# Fitting a nanobody to a stress-response barrel protein

How can a binder cover exposed hydrophobic side chains while accommodating the polar and positively charged groups around them? That is the problem at this largely helical site on a stress-response A/B barrel domain-containing protein from Nocardiaceae.

Target sequence: MAIGHVVIFTFTPNLPAETLTALAESLDALSAATAGIESYRHGPDVRVRPGNADYAVSAVFTDHDALTAYMTSPEHQRIITELIVPHLRDKSSVQFPVSSH

Starting nanobody: EVQLVESGGGLVQPGGSLRLSCAASGFKLRFFTMSWVRQAPGKGLEWIGRISDGGRTYYNPSLKSLVTISRDNSKNTLYLQMNSLRAEDTATYYCARGLPWIDLPDYEGLMNFDYWGQGTTVTVSS

The predicted pose of the binder on its target:
């Protein structure tokens, strides 16, 4: 059963532009190196309305084991601890079943 | 710099209760899974339980009725409440930081911690 995975982040004010660039590049590299990803999209909020979060990840994994491997991988953990958490004000996430295409 | 500092250990009589604290600095506690682990003299490490970044707690089944893990995010502090203490609960108690944002059941039992406290010693005299 495929698993959807959505996370949104809100950062502290004045997030450095180079941190945002490094985050985006690191997520691209991580997703490219990870088996079991059916889709992986991410990016900054485009500022359609005030009060939105700042950055989103939206992905589909082939099964629970693929999601678990992604979540526990050293590269994923490094991205969280080095690029996200130091600037993080809030996050929300959900994992949910999706129909295989 | 990530630091974890345990406190609240000491000498306690059998049947007594004790609350241990773990003050965290250099990171926000609420974004990490945090565990309590103990080591009795001459024994290996024994996992006590954890609190996930979402606040859900999990316990070693053999200790579940005796312990409660909680946290105060405004003080960046983790707690371990222990009740009905016995001589076999004599140990050094550590808090440890786990992998961030992991709350999957099949991750239980992995003792993969990147930072540990110095420990606080609890002695239950009989």
């Amino acid at each position: 059963m495929a698993i959807g995975h959505v996370v949104i982040f809100t950062f502290t004010p004045n997030l450095p532009a180079e941190t945002l660039t490094a985050l985006a590049e690191s997520l691209d590299a991580l997703s490219a190196a990870t088996a079991g990803i059916e889709s992986y999209r991410h990016g900054p909020d485009v500022r359609v309305r005030p009060g939105n979060a700042d950055y989103a990840v939206s992905a589909v994994f082939t099964d629970h084991d693929a999601l678990t491997a992604y979540m526990t991988s050293p590269e994923h953990q490094r991205i969280i601890t080095e690029l996200i958490v130091p600037h993080l004000r809030d996050k929300s996430s959900v994992q949910f079943p999706v129909s295989s295409h | 710099e990530v630091q974890l500092v345990e406190s609240g250990g000491g000498l306690v009589q059998p049947g007594g209760s004790l609350r241990l604290s773990c003050a965290a600095s250099g990171f926000k506690l609420r974004f990490f899974t945090m565990s309590w682990v103990r080591q009795a003299p001459g024994k290996g490490l024994e996992w006590i339980g954890r609190i996930s970044d979402g606040g859900r707690t999990y316990y070693n089944p053999s200790l579940k009725s005796l312990v409660t893990i909680s946290r105060d995010n405004s003080k960046n502090t983790l707690y371990l409440q222990m009740n009905s203490l016995r001589a076999e609960d004599t140990a050094t108690y550590y808090c440890a930081r786990g992998l961030p944002w992991i709350d999957l059941p099949d991750y239980e039992g992995l003792m993969n911690f990147d930072y540990w406290g110095q420990g606080t010693t609890v002695t239950v005299s009989s």

All structures and binding outcomes here come from a predictive model, with nothing measured at the bench. Each design alters the working design, the best nanobody so far, which is initially the starting sequence.

## Design 1

Problem: What comes of arginine in place of Phe31 and serine in place of Pro100?

Solution: The predicted effect is negative. Phe31, in binding loop CDR1, originally rests against target Leu88, and Pro100, in CDR3, against target Ile80. The variant has no reliable placement, but polar replacements plausibly suit these hydrophobic partners poorly.

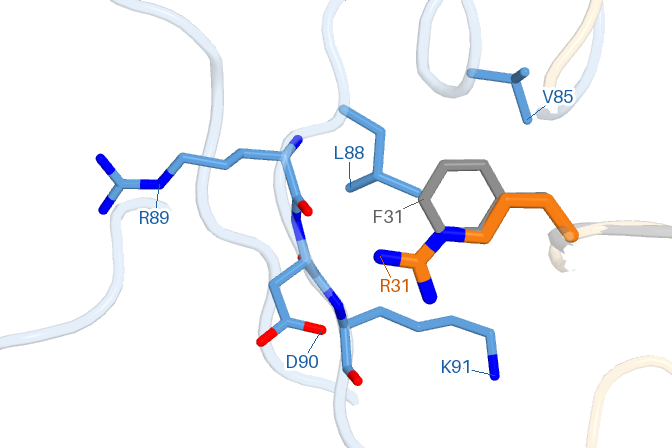
Arginine (orange) in place of Phe31 (gray), overlaid on the earlier pose near target Leu88 and Arg89 (blue). Each close-up shows one of several predicted models, with close polar atoms joined by dashes; a bond that most other predictions lack is treated as absent in the text.

## Design 2

Problem: What about lysine in place of Arg30, methionine in place of Phe31, tyrosine in place of Arg97 and phenylalanine in place of Leu99?

Solution: This design is inferior by the score. Beforehand, Arg30 hydrogen-bonds to the backbone of target Arg89, and Leu99 meets target Thr72 and Gln77. The new contacts are uncertain, so no single cause emerges.

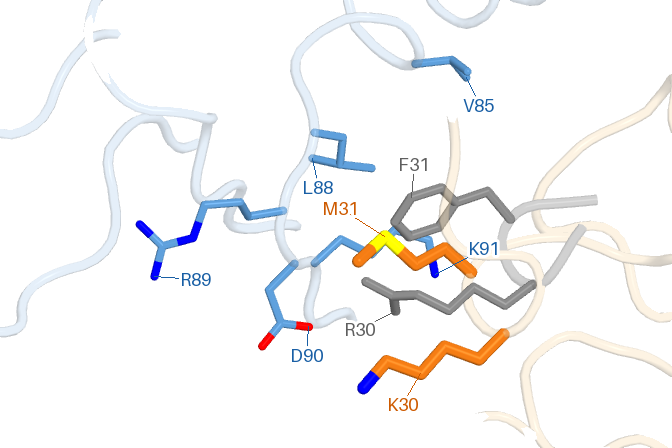
Methionine in place of Phe31 and lysine in place of Arg30, near target Leu88 and Arg89.

## Design 3

Problem: How does the nanobody fare with proline in place of Phe32, tryptophan in place of Ile102, glutamate in place of Leu104 and glutamine in place of Asp106?

Solution: It is less likely to bind, by the model, and its position is unresolved. Proline may distort CDR1 where Phe32 covers target Thr81 and Val85, while tryptophan may crowd target Met71, the partner of Ile102.

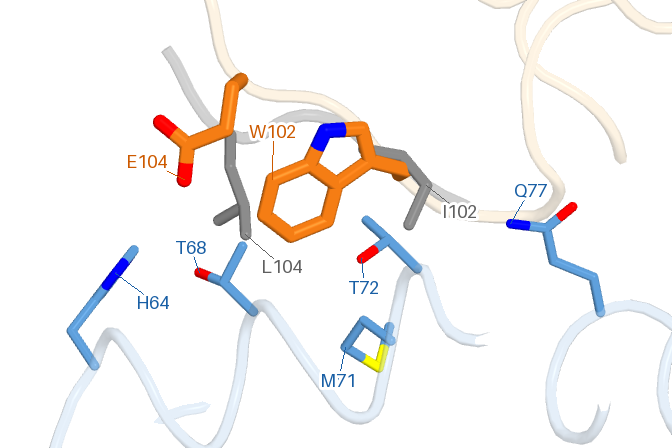
Tryptophan in place of Ile102 and glutamate in place of Leu104, near target Thr68 and Met71.

## Design 4

Problem: What follows from tyrosine in place of Phe31, lysine in place of Arg97, tryptophan in place of Leu99 and valine in place of Trp101?

Solution: The set is predicted to impair binding. Trp101 originally spans target Phe9, Ile80, Ile84, Leu88 and Lys91. Valine may be too short for this patch, though no dependable structure confirms it.

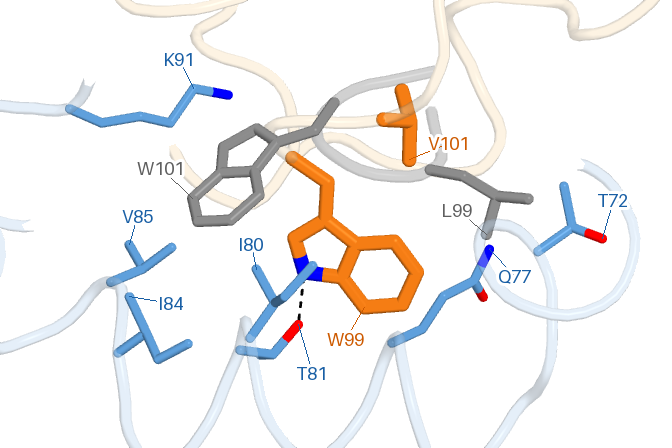
Valine in place of Trp101 and tryptophan in place of Leu99, near target Gln77 and Ile80.

## Design 5

Problem: What happens with tyrosine in place of both Phe31 and Phe32?

Solution: Binding becomes less likely, by the model. The original rings lie against target Leu88, Thr81 and Val85. The new arrangement is unclear, but burying added hydroxyls on this largely nonpolar surface could be costly.

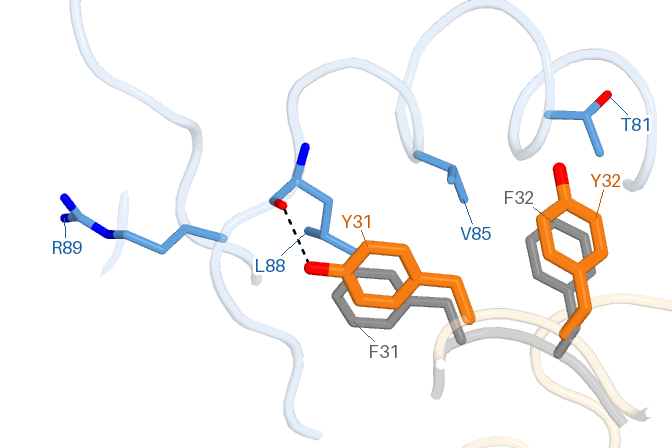
Tyrosine in place of Phe31 and Phe32, near target Thr81, Val85 and Leu88.

## Design 6

Problem: What of serine in place of Asp53, tyrosine in place of Leu99, methionine in place of Pro100 and aspartate in place of Trp101?

Solution: Their predicted effect is negative, with no trustworthy geometry. Serine cannot keep the salt bridge from Asp53, in CDR2, to target Lys91, and aspartate would bring charge to the hydrophobic patch around target Ile80. Either could contribute.

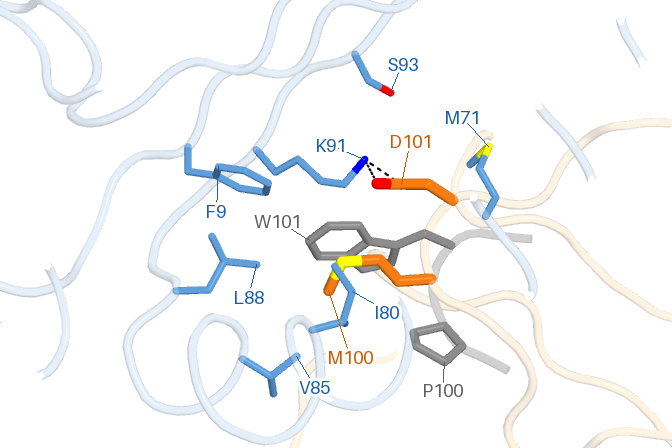
Aspartate in place of Trp101 and methionine in place of Pro100, near target Ile80 and Lys91.

## Design 7

Problem: What results from methionine in place of Phe31, asparagine in place of Leu99, leucine in place of Trp101 and tyrosine in place of Ile102?

Solution: By the score, the result is inferior, so the starting nanobody remains the working design. Contacts stretching from target Met71 to Leu88 are all at stake, and without a settled structure the cause stays open.

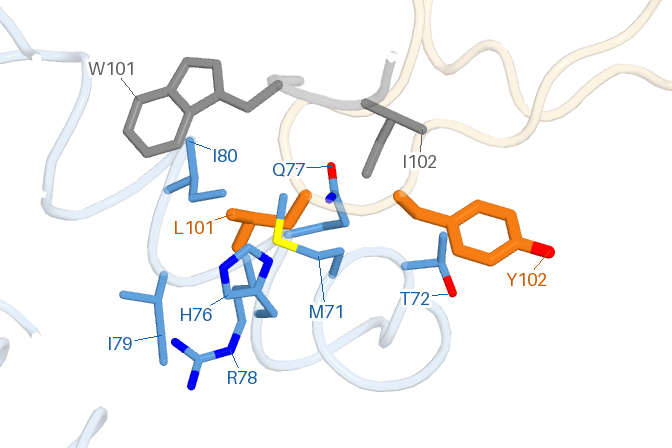
Leucine in place of Trp101 and tyrosine in place of Ile102, overlaid on the earlier pose near target Met71 and Ile80.

## Design 8

Problem: What comes of leucine in place of Trp101 and phenylalanine in place of Asn112?

Solution: The pair is predicted to improve binding greatly, and both enter the working design. Leu101 keeps target Ile80 and Leu88 and adds Val85, giving up Phe9, Ile84 and Lys91. Binder Tyr107 gains a hydrogen bond to target Gln77, while binder Leu99 and Ile102 lose contacts. The smaller leucine may let the loop seat better, but Phe112 could also contribute despite lacking a stable target contact.

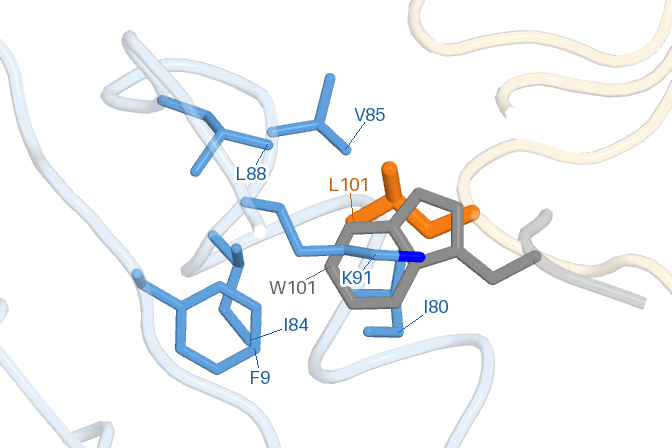
Leucine in place of Trp101, near target Ile80, Val85 and Leu88.

## Design 9

Problem: How about leucine in place of Tyr107 and arginine in place of Met111?

Solution: This design is inferior by the score. Leu107 only grazes target Thr72 and lacks tyrosine's hydrogen bond to target Gln77, which may explain the decline. Position 111 makes no lasting contact either way.

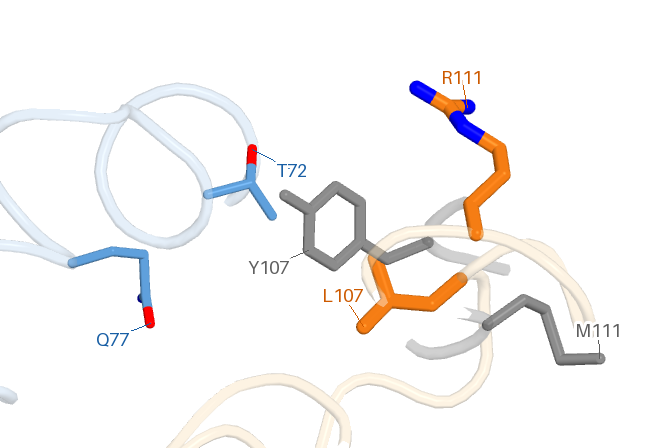
Leucine in place of Tyr107 and arginine in place of Met111, with target Thr72 and Gln77.

## Design 10

Problem: What happens with tyrosine in place of Phe31, arginine in place of both Pro100 and Leu104, and methionine in place of Tyr107?

Solution: The predicted effect is strongly negative, and the complex is ill-defined. Arginine probably suits target Ile80 and Val85 less than Pro100 does, and methionine lacks the hydroxyl of Tyr107, the hydrogen-bond partner of target Gln77.

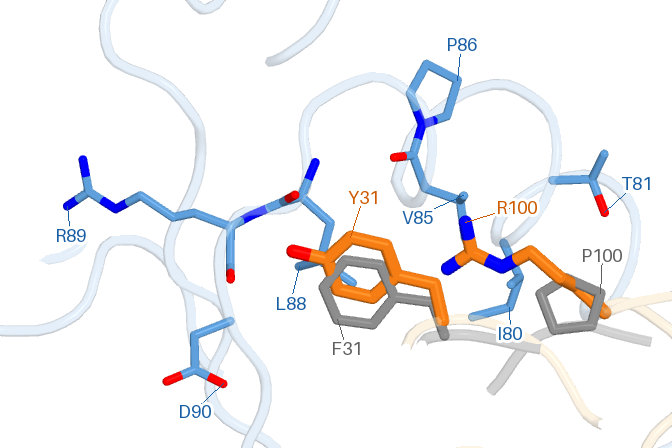
Tyrosine in place of Phe31 and arginine in place of Pro100, overlaid on the earlier pose near target Ile80, Val85 and Leu88.

## Design 11

Problem: What do glutamine in place of Arg30 and threonine in place of Pro100 do?

Solution: They make binding far less likely, by the model. No clear placement emerges, but glutamine may fall short of the target Arg89 backbone, and threonine may loosen the loop over target Ile80 and Val85.

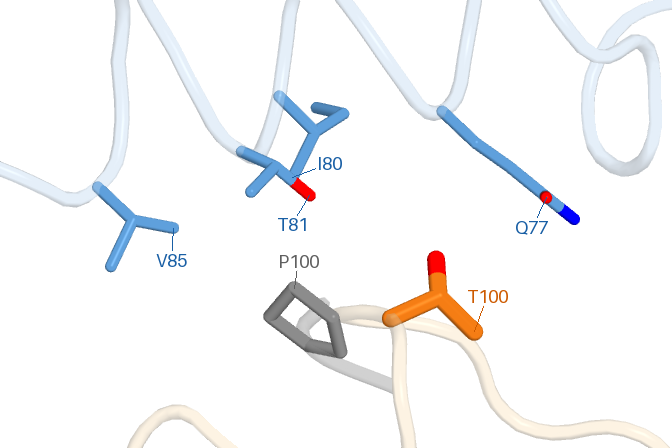
Threonine in place of Pro100, overlaid on the earlier pose near target Ile80 and Val85.

## Design 12

Problem: What about asparagine in place of Arg30 and lysine in place of Leu104?

Solution: These are predicted to impair binding severely. Leu104 only brushes target Thr68, Met71 and Thr72, whereas Arg30 bonds to the target Arg89 backbone. Losing that bond or adding charge at 104 could matter, though the new geometry is uncertain.

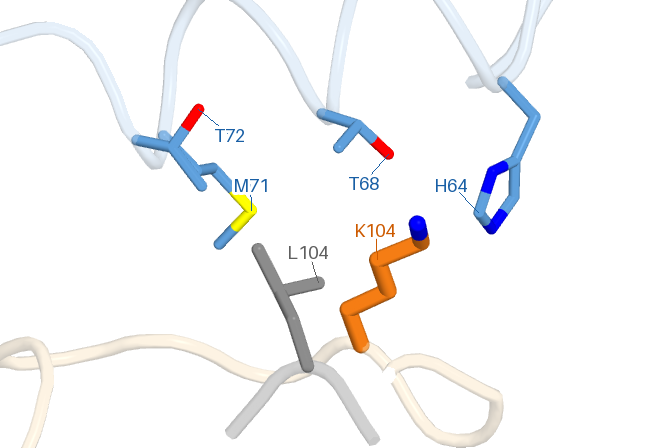
Lysine in place of Leu104, near target Thr68, Met71 and Thr72.

## Design 13

Problem: What follows from alanine in place of both Lys28 and Arg30, proline in place of Asp53 and isoleucine in place of Leu104?

Solution: The design is far inferior by the score and cannot be placed reliably. It removes side chains that bond to the backbone of target Leu88 and Arg89 and pair with target Lys91, suggesting that this polar rim matters.

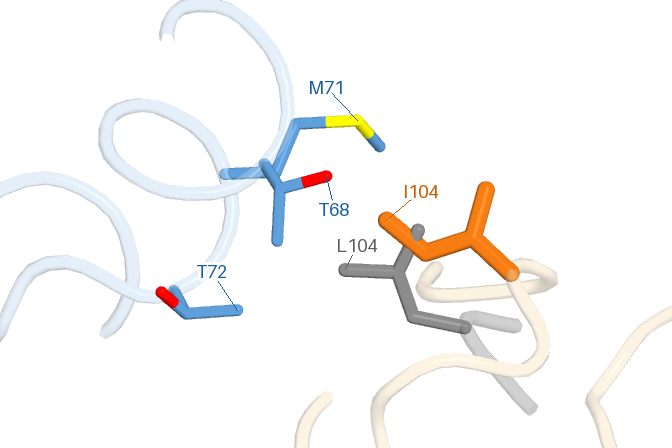
Isoleucine in place of Leu104, near target Thr68, Met71 and Thr72.

## Design 14

Problem: What of serine in place of Gly54, alanine in place of Pro100, proline in place of Glu108 and leucine in place of Phe113?

Solution: The predicted effect is positive, and all four carry forward. Ala100 retains target Ile80, drops Val85 and forms a backbone hydrogen bond to Gln77, perhaps because removing proline frees a backbone NH. Binder Phe31 now reaches target Val85, while binder Tyr107 loses its contacts. The other three substitutions make no consistent target contact but may shape the loops.

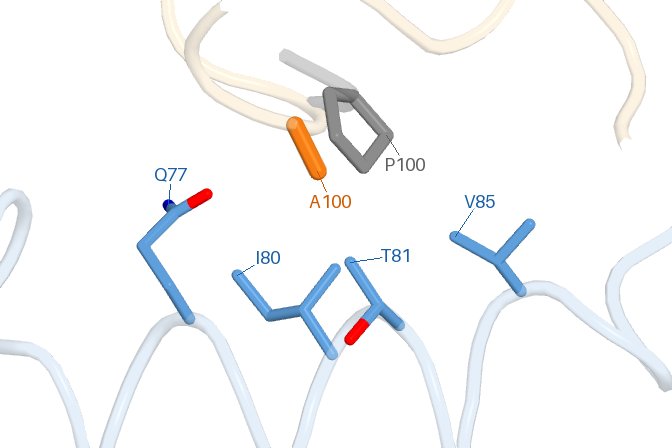
Alanine in place of Pro100, near target Gln77 and Ile80.

## Design 15

Problem: What results from leucine in place of Phe31, histidine in place of Leu99, tryptophan in place of Leu101 and methionine in place of Ile102?

Solution: By the model, binding is much less likely. In the working design, Phe31 and Leu101 both cover target Val85 and Leu88. Reshaping both may spoil that fit, although the new contacts are unresolved.

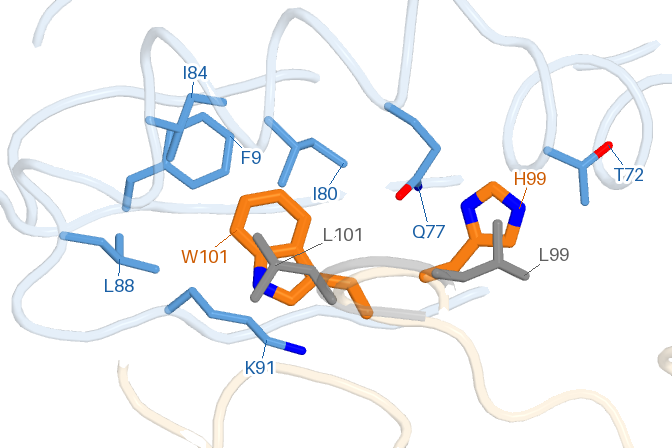
Tryptophan in place of Leu101 and histidine in place of Leu99, near target Gln77, Ile80 and Leu88.

## Design 16

Problem: How do tyrosine in place of Ala100 and tryptophan in place of Leu101 fare?

Solution: They are predicted to impair binding sharply. Tyr100 keeps the backbone bond to target Gln77 and adds contact with Val85. Trp101 reaches target Phe9 but loses Val85, Leu88 and the backbone bond to Lys91. Binder Phe31 also leaves target Val85, so the combined bulk may disturb the fit.

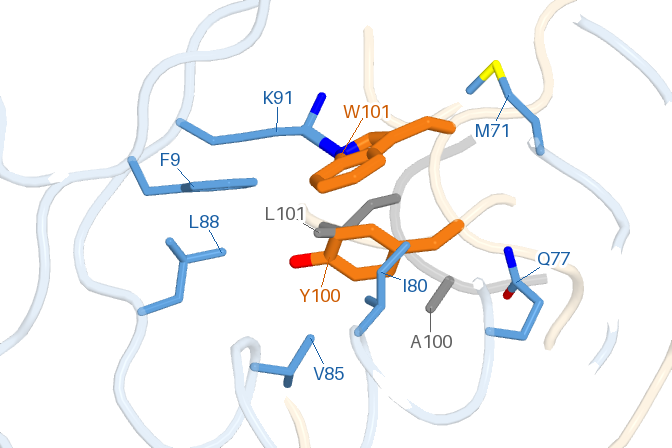
Tryptophan in place of Leu101 and tyrosine in place of Ala100, near target Phe9, Ile80 and Val85.

## Design 17

Problem: What happens with proline in place of Ala100, glycine in place of both Leu101 and Phe112, and glutamate in place of Asp106?

Solution: The predicted effect is strongly negative, with no credible placement. Glycine removes the side chains covering the target's Ile80 patch and Thr72, which binder Phe112 now touches. Proline may also cost the backbone bond to target Gln77.

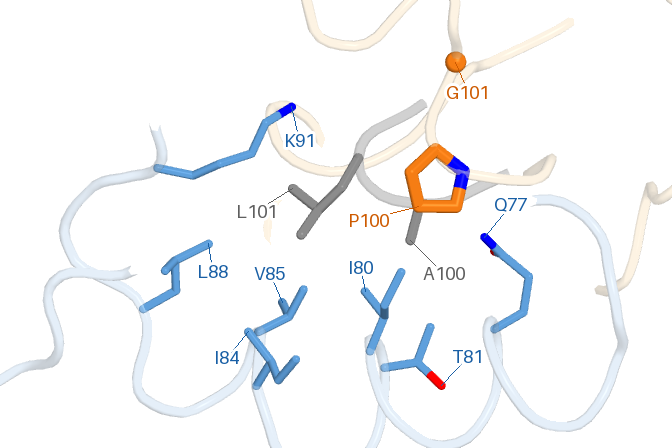
Glycine in place of Leu101 and proline in place of Ala100, overlaid on the earlier pose near target Gln77, Ile80 and Leu88.

## Design 18

Problem: What comes of phenylalanine in place of Leu29, asparagine in place of Arg56, leucine in place of Tyr107 and arginine in place of Met111?

Solution: This design is superior by the score and becomes the working design. Leu107 meets target Thr72, while the other three make no persistent contact. Binder Lys28 gains target Val85 and Pro86, bonding to the latter's backbone, and binder Ala100 leaves target Ile80. Unlike in design 9, Tyr107 has no hydrogen bond to lose, which may make its replacement affordable.

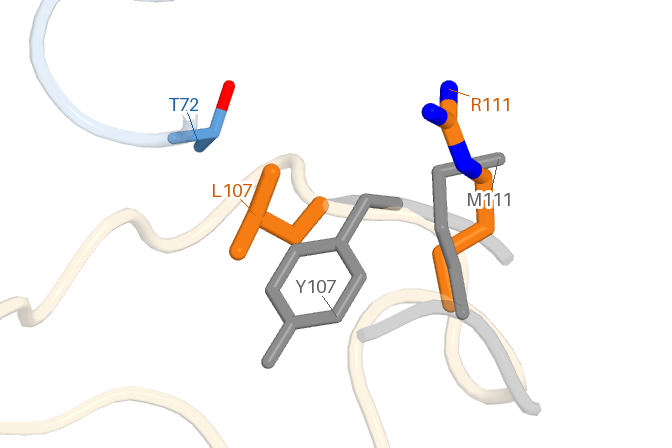
Leucine in place of Tyr107 and arginine in place of Met111, with target Thr72.

## Design 19

Problem: What about serine in place of Leu101 and leucine in place of Phe112?

Solution: The nanobody is far less likely to bind, by the model. Ser101 keeps the backbone bond to target Lys91 but loses Ile80, Val85 and Leu88. Leu112 still touches target Thr72, so lost hydrophobic cover at 101 is the likelier cause.

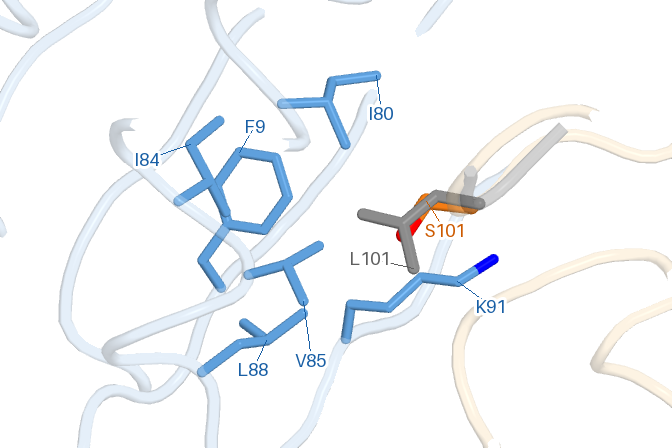
Serine in place of Leu101, near target Ile80, Val85, Leu88 and Lys91.

## What does this target want from a binder?

Design 18 is the best overall, far superior to the start by the score, with a confidently predicted interface. It combines the substitutions of designs 8, 14 and 18.

Final nanobody: EVQLVESGGGLVQPGGSLRLSCAASGFKFRFFTMSWVRQAPGKGLEWIGRISDSGNTYYNPSLKSLVTISRDNSKNTLYLQMNSLRAEDTATYYCARGLALIDLPDLPGLRFLDYWGQGTTVTVSS

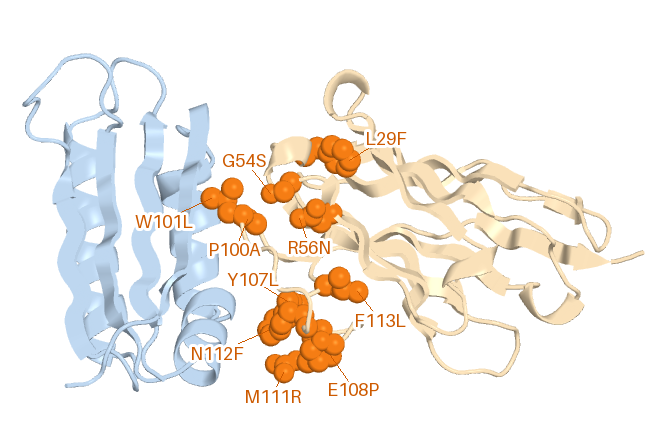
The final complex, with the target pale blue, the binder pale orange and side chains that differ from the start as orange spheres.

The predictions favor a medium-sized aliphatic side chain at binder position 101, where leucine covers target Ile80, Val85 and Leu88 and its backbone bonds to Lys91. They favor alanine at 100, with a backbone bond to target Gln77, and phenylalanines at 31 and 32 over target Val85, Leu88 and Thr81. Nonpolar binder residues Leu99, Ile102, Leu104, Leu107 and Phe112 cover target Met71 and Thr72. At the rim, the long hydrogen-bond donors Lys28 and Arg30 reach the target backbone at Pro86 and Arg89.

Because every design changes several residues, these preferences are inferences. With that caution, the predictions argue against adding hydroxyls to the CDR1 rings, shortening Arg30, putting charge at 104, crowding 100 and 101 with large aromatics, or leaving 101 tiny or polar.